# Fitting a minibinder to Ribonuclease H

The surface we are covering on Ribonuclease H is a stretch of hydrophobic strand residues, bordered by arginines and by a helix carrying a tyrosine and a tryptophan. Against it lies a small helical binder of 63 residues.

Here is the target: MESSPQVNLYIETTVHGPRQQGGRWMYLLEFVTRRGDPVTLWKVGDWEAEKENVLIMQALSTALDRLRLPCVINAHAGSSQIRSTIENGWLEEWQERGWKTAKGQDIKHKDLWQEIVLKMAPHLVFMRAGGHSYQLWMQEKLKKMVETPQETR

And here is the starting binder: MTPEEKLKEIFKKYAKNLPQFILKNIKNVDADYIEELIEDLQIFYGIDEDFIKELEELKKELE

A model of the two together, with the target as the first chain:
Amino acid sequence: MESSPQVNLYIETTVHGPRQQGGRWMYLLEFVTRRGDPVTLWKVGDWEAEKENVLIMQALSTALDRLRLPCVINAHAGSSQIRSTIENGWLEEWQERGWKTAKGQDIKHKDLWQEIVLKMAPHLVFMRAGGHSYQLWMQEKLKKMVETPQETR
Amino acid sequence: MTPEEKLKEIFKKYAKNLPQFILKNIKNVDADYIEELIEDLQIFYGIDEDFIKELEELKKELE
């Protein structure tokens, strides 16, 4: 009986830094089949006026909808804040405290985090730092989506 | 074309210019290979139906 499938998840955005800007997210999921063939599924999100971390969270939530089975997920999200939040047990602490700050206010982006927690629950998620093999391709794909996609004539 | 070349062409059509190093080692393609590939794709929702259709057609050619 084999353990859960291993899947790589890569997230890129056109928005960088903490300020709200116009941009898009992209995810790419990769599964290497039993015969060694890499199979990918990717999607580029709609343009939104948002902060980088919100775009990353939206991409993560959307990518998780594509998985039919519980998986071991190696995720390259590109945000140290998102990675630290997941790795350091902050989501579990927020759940225990009713998704409230120390001053009794809702945790920022509570609804989106709750969605992510629910979708991650069947999986084992490892957050990874650093670059990856698809990074340049994904960045070029995102760049083309900002430019006119049809170079007619 | 060999079965391996046909399968690589199907991947290229649906992978849309992904890095080519991921396709270097496709070997020993037969109908069982394609069937296993289709089964493995079941971990995902939202696989392009035309990709699956072309894989099924190749499988039939090899049977």
């Amino acid at each position: 009986m084999e353990s859960s499938p291993q899947v790589n998840l890569y997230i890129e955005t056109t928005v960088h830094g903490p300020r709200q800007q116009g941009g898009r997210w992209m995810y790419l999921l990769e599964f290497v089949t039993r015969r060694g063939d890499p199979v990918t599924l990717w999607k580029v999100g709609d343009w939104e006026a948002e902060k980088e971390n919100v775009l990353i969270m939206q991409a993560l939530s959307t990518a998780l909808d594509r998985l039919r089975l519980p998986c071991v997920i190696n995720a390259h999200a590109g945000s140290s804040q998102i990675r630290s939040t997941i790795e350091n047990g902050w989501l579990e602490e927020w759940q225990e405290r009713g998704w409230k700050t120390a001053k009794g206010q809702d945790i920022k982006h509570k609804d989106l985090w709750q969605e992510i927690v629910l979708k991650m629950a069947p999986h084992l998620v490892f957050m990874r730092a650093g670059g990856h093999s698809y990074q340049l391709w994904m960045q070029e794909k995102l760049k083309k989506m900002v430019e006119t996609p049809q170079e007619t004539r | 074309m060999t079965p391996e070349e046909k399968l690589k062409e199907i991947f290229k059509k649906y992978a849309k210019n992904l890095p080519q190093f991921i396709l270097k080692n496709i070997k020993n393609v037969d109908a069982d290979y394609i069937e296993e590939l289709i089964e493995d794709l079941q971990i995902f929702y939202g696989i392009d139906e035309d990709f699956i259709k072309e894989l099924e057609e190749l499988k039939k050619e090899l049977e």

Every structure you meet is a computer model, and every effect on binding is predicted from those models rather than measured. Mutations are always in the binder, and each mutant is built on the running best and compared with it.

## 1. Position 36

Glu36 to Leu yields a much looser predicted binder. In the third helix, Glu36 lies against the target's Arg34 and forms a salt bridge with its Arg35. Leucine touches both but cannot pair with their charge, which may be the cost in this setting. The binder's Phe44 also loses a backbone hydrogen bond.

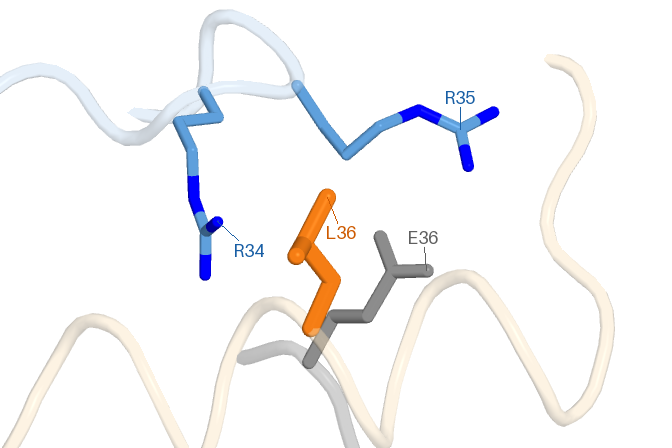
Glu36 to Leu beside Arg34 and Arg35, with the old side chain gray, the new one orange and target residues blue. Throughout, dashed lines are the polar contacts of just the one model drawn; only those that persist from model to model count as bonds in the text.

## 2. Position 36 again

Glu36 to Met: likely a poorer binder than the running best. Methionine rests against the same arginines and adds a backbone hydrogen bond to the target's Arg34, but the salt bridge is again missing. We keep glutamate.

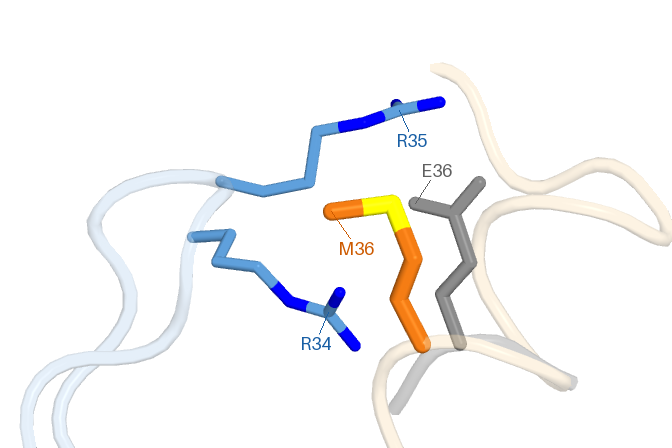
Glu36 to Met beside the target's Arg34 and Arg35.

## 3. Positions 39 and 44

The variant with Glu39 to Lys and Phe44 to Leu is predicted to be far weaker. Lysine gives up a salt bridge with the target's Arg34. Phe44, just past the third helix, spans the target's Leu29, Phe31, Val39, Leu41 and Leu67; leucine reaches only Leu41 of these. Either loss could be responsible.

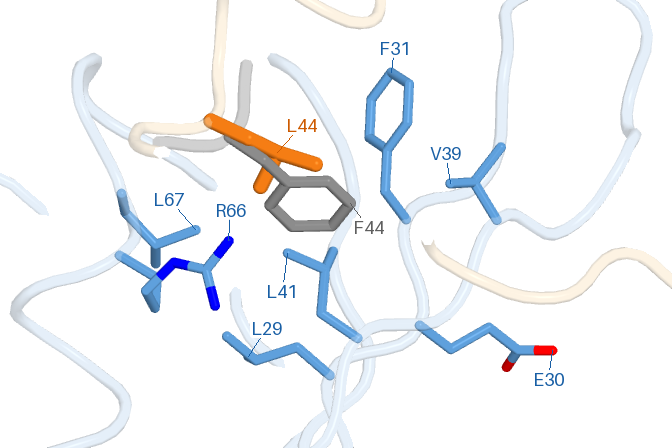
Phe44 to Leu among target residues including Leu29, Phe31, Val39, Leu41 and Leu67.

## 4. Position 37

In this binder, Leu37 to His boosts predicted binding. From the third helix, leucine only grazes the target's Thr33 and Val39. Histidine does likewise and also brushes the target's Asp37, hardly enough to explain the gain. This becomes the running best.

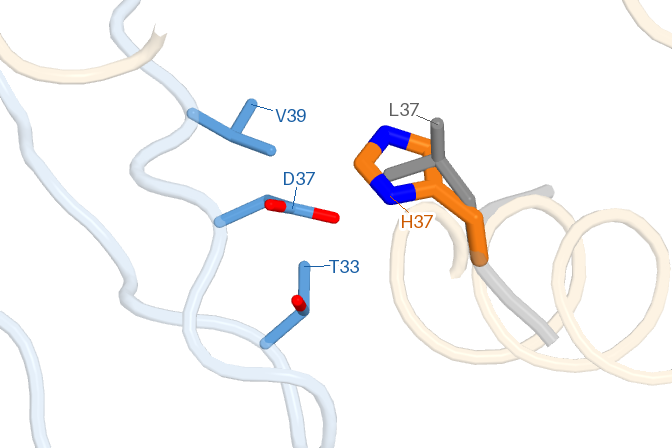
Leu37 to His near the target's Thr33, Asp37 and Val39.

## 5. Position 26

Should we change Ile26 to Arg, recognition is expected to deteriorate sharply. This loop residue goes from skimming the target's Asp37 to forming a salt bridge with it, and the binder's His37 gains contacts too. These additions leave the drop unexplained, and isoleucine stays.

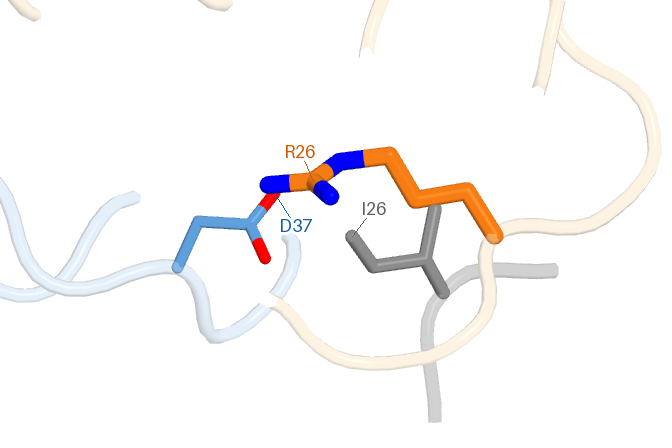
Ile26 to Arg beside the target's Asp37.

## 6. Position 40

Asp40 to Gly yields a tighter binder in the model. In the third helix, aspartate contacts the target's Phe31 and Thr33 and makes a salt bridge and hydrogen bond with Arg34. Glycine merely brushes the target's Phe31 and Val39, while the binder's Asp30 replaces Glu36 as the partner of Arg35. Perhaps removing the side chain lets the helix settle better. We carry Gly40 forward with His37.

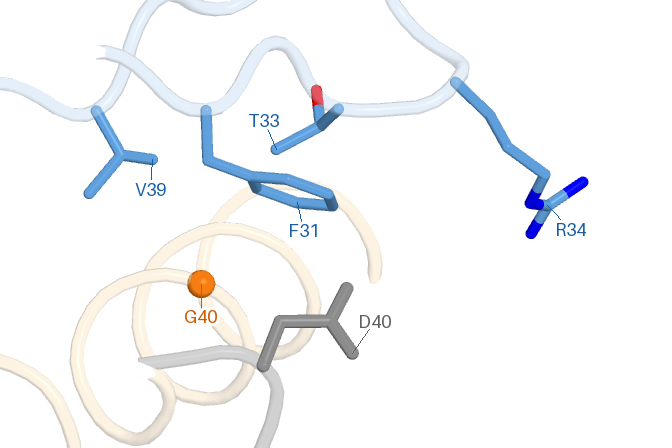
Asp40 to Gly near the target's Phe31, Thr33, Arg34 and Val39.

## 7. Position 40 again

Gly40 to Phe: likely a far poorer binder than the running best. The ring presses on the target's Phe31 and Val39, but the binder's His37 loses a hydrogen bond to the target's Asp37. With glycine beating both aspartate and phenylalanine, I infer that space here is tight.

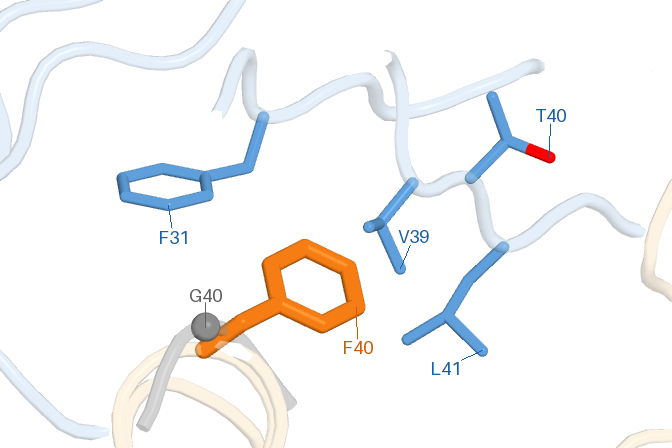
Gly40 to Phe by the target's Phe31, Val39, Thr40 and Leu41.

## 8. Position 30

The Asp30 to Glu variant is a weaker binder by prediction. The charge is unchanged, yet the longer side chain loses this loop's salt bridge to the target's Arg35, and the His37 hydrogen bond goes too. New contacts around binder positions 16 to 19 apparently cannot compensate, so aspartate stays.

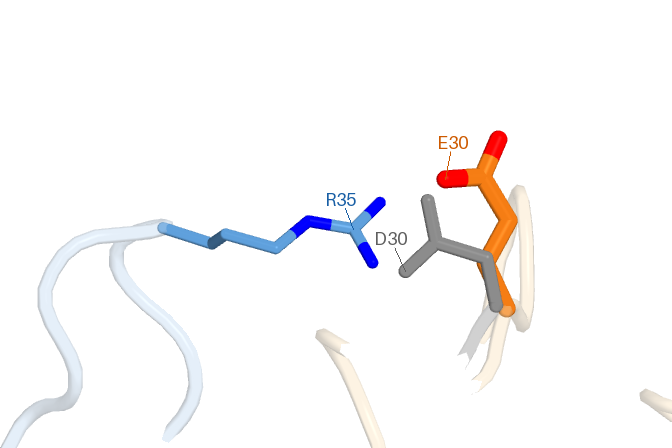
Asp30 to Glu beside the target's Arg35.

## 9. Positions 42 and 45

Together, Gln42 to Gly and Tyr45 to Asp leave computed binding about the same. Glycine drops a backbone hydrogen bond to the target's Arg68. Aspartate loses tyrosine's contact with the target's Leu67 but keeps the backbone bonds to Arg66, which may matter more than the ring. Neither is adopted.

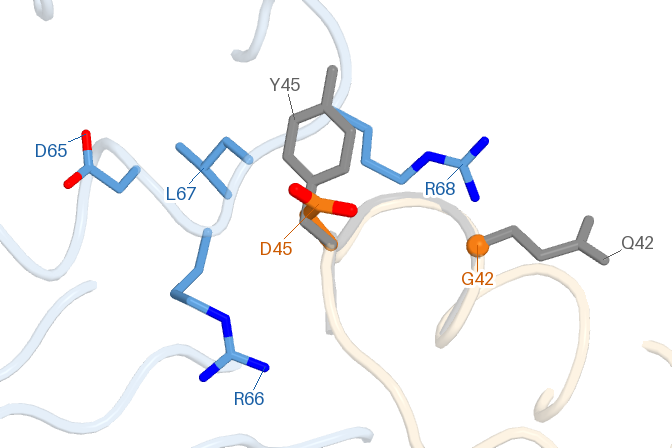
Tyr45 to Asp and Gln42 to Gly along the target's Asp65, Arg66, Leu67 and Arg68.

## 10. Positions 36 and 41

Should we combine Glu36 to Leu with Leu41 to Val, predicted recognition deteriorates. Glu36 now pairs with the target's Arg34, and leucine trades that bridge for contact along Thr33, Arg34 and Arg35. One helical turn away, the shorter valine scarcely reaches the target's Val39, where Leu41 rests. We cannot separate the two effects.

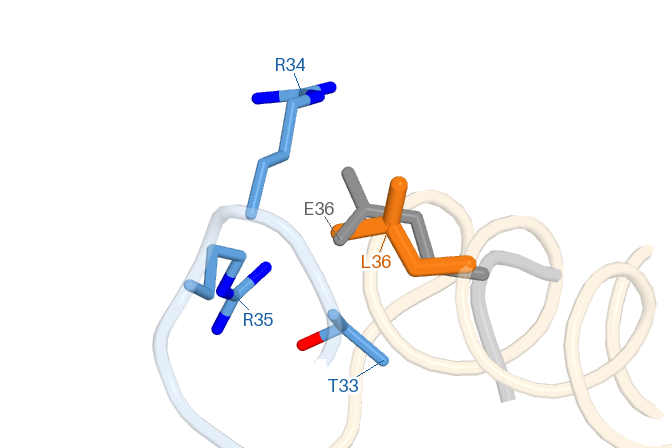
Glu36 to Leu against the target's Thr33, Arg34 and Arg35.

## 11. Positions 17 and 36

Asn17 to Tyr with Glu36 to Leu yields a tighter predicted binder. Leu36 makes the same trade as before. Asn17, in the loop after the first helix, only skims the target's Trp137 and Lys141; tyrosine lies on the target's Leu41 and makes a backbone hydrogen bond to Thr40. The binder's Ala15 and Lys16 gain backbone bonds to the target's Trp42.

This loop's new hold on the strand plausibly offsets the lost salt bridge, though tyrosine is never tested alone. Both mutations enter the running best.

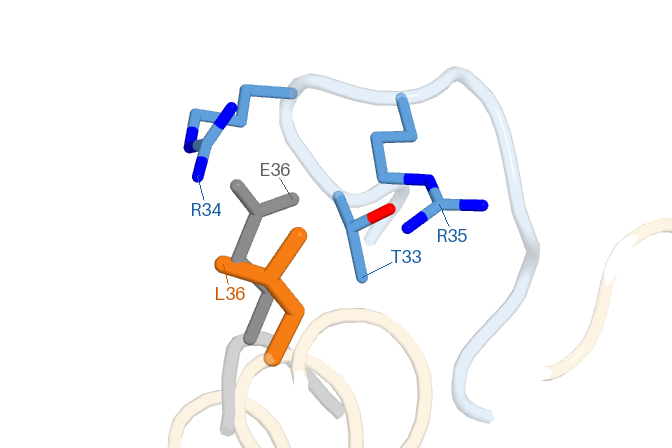
Glu36 to Leu beside the target's Thr33, Arg34 and Arg35.

## 12. Position 44

Phe44 to Asp: likely a much poorer binder than the running best. Aspartate gains a salt bridge with the target's Arg66 but abandons Leu29 and Leu67, and the backbone bonds to Trp42 disappear. As with leucine earlier, this hydrophobic patch seems to need the coverage of a large ring.

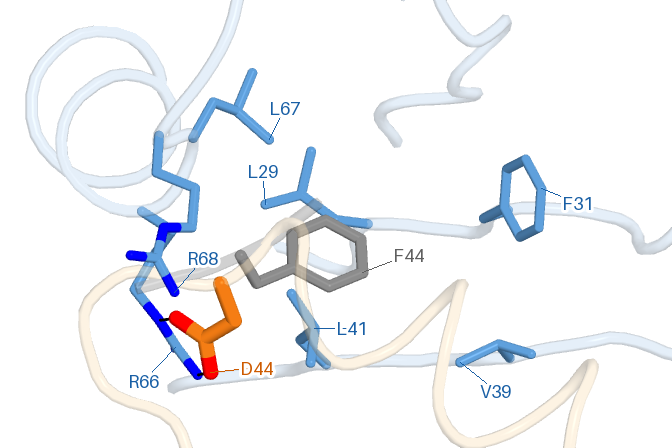
Phe44 to Asp among target residues including Leu29, Leu41, Arg66 and Leu67.

## 13. Positions 22 and 43

The variant with Ile22 to Met and Ile43 to Trp is predicted to be roughly equivalent. Methionine, in the second helix, keeps isoleucine's contact with the target's Tyr134. Tryptophan preserves contacts with the target's Pro5, Phe31 and Arg68 and adds Leu69. The extra bulk seems tolerated, but we keep both isoleucines.

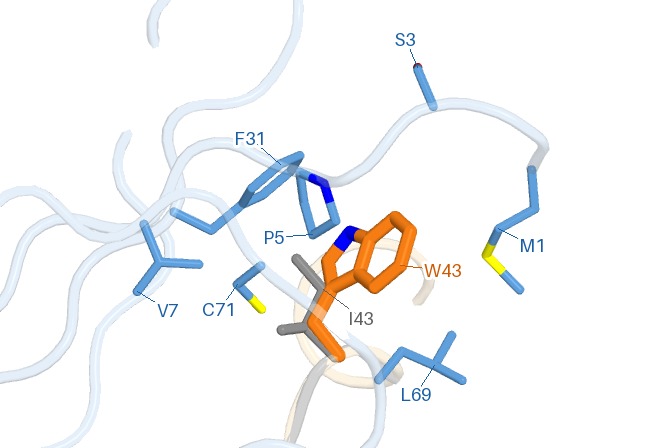
Ile43 to Trp among target residues including Pro5, Phe31 and Leu69.

## 14. Position 42

Gln42 to Ala does little to alter modelled binding. Both residues hydrogen-bond to the target's Arg68 through the backbone, so the side chain probably contributes little. The running best stands.

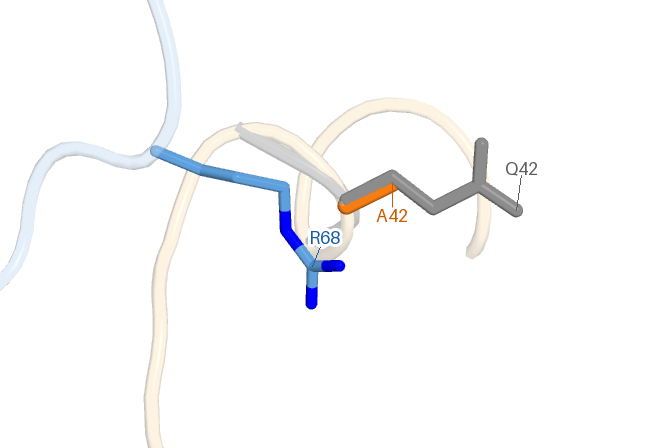
Gln42 to Ala beside the target's Arg68.

## 15. Position 21

Should we change Phe21 to Tyr, recognition is expected to continue much as before. In the second helix, either ring rests on the target's Trp137. Tyrosine exchanges contact with Tyr134 for a hydrogen bond to the target's Ser133 backbone, apparently an even trade. Phenylalanine remains.

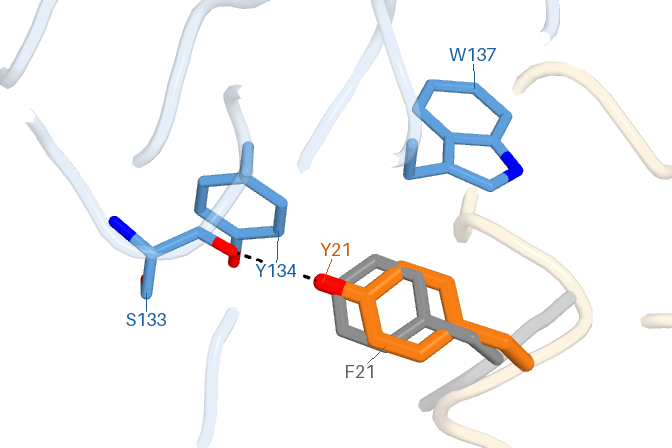
Phe21 to Tyr by the target's Ser133, Tyr134 and Trp137.

## 16. Positions 19 and 22

Pro19 to Asp with Ile22 to Met yields a looser predicted binder. The loop proline nestles among the target's Leu28, Thr40, Trp42, Tyr134 and Trp137. Aspartate hydrogen-bonds to Thr40 but loses Leu28 and Trp42, while methionine shifts from the target's Tyr134 to Pro38. Since Met22 appeared in a neutral pair earlier, I suspect the charge in this hydrophobic nook, without proof.

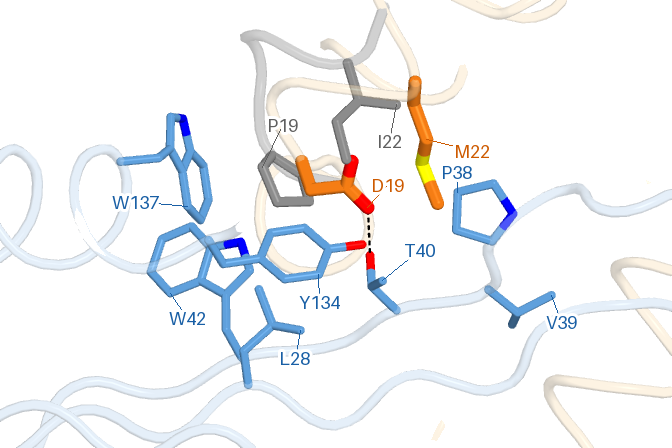
Pro19 to Asp and Ile22 to Met near the target's Leu28, Pro38, Thr40, Trp42, Tyr134 and Trp137.

## 17. Position 22

Ile22 to His: likely on par with the running best. Histidine keeps contact with the target's Tyr134, hydrogen-bonds to it and reaches Pro38, with no clear benefit. We keep isoleucine.

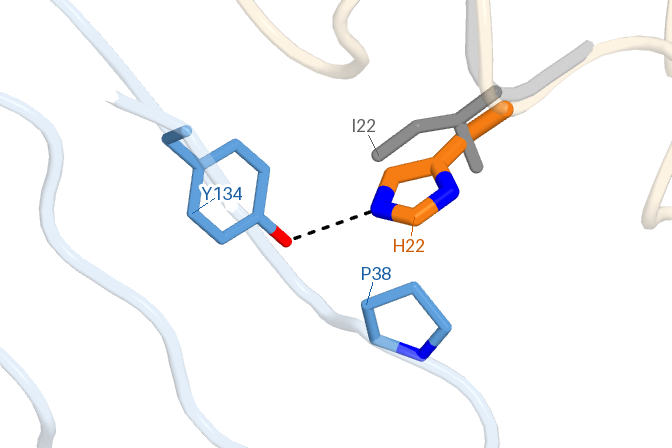
Ile22 to His beside the target's Pro38 and Tyr134.

## What this target wants

The best design overall is mutant 11, carrying Asn17 to Tyr, Glu36 to Leu, Leu37 to His and Asp40 to Gly. Its interface is modelled with confidence, and it is predicted to bind far better than the start.

Here is its sequence: MTPEEKLKEIFKKYAKYLPQFILKNIKNVDADYIELHIEGLQIFYGIDEDFIKELEELKKELE

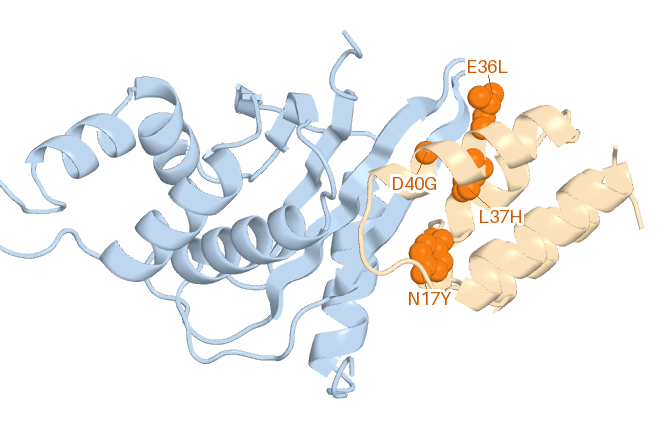
The final complex, with the target pale blue, the binder pale orange and side chains that differ from the start as orange spheres.

The predictions favor hydrophobic cover for the target's strands: Phe44 over Leu29, Leu41 and Leu67, the binder's Leu41 on the target's Val39, and Pro19 among Leu28, Trp42, Tyr134 and Trp137. They favor backbone hydrogen bonds on either side, from binder positions 15 to 17 to the target's Thr40 and Trp42, and from 42 to 46 to its Arg66 and Arg68.

Near the target's Arg34 and Arg35, they favor a short acid at binder position 30, histidine at 37 and glycine at 40. Leucine at 36 comes out ahead only alongside Tyr17, while positions 21, 22, 42, 43 and 45 appear more forgiving.

The changes to avoid, by these predictions, are bulk at 40, arginine at 26, a smaller or charged residue at 44, and probably charge at 19. On this surface, a new salt bridge alone is no promise of better binding.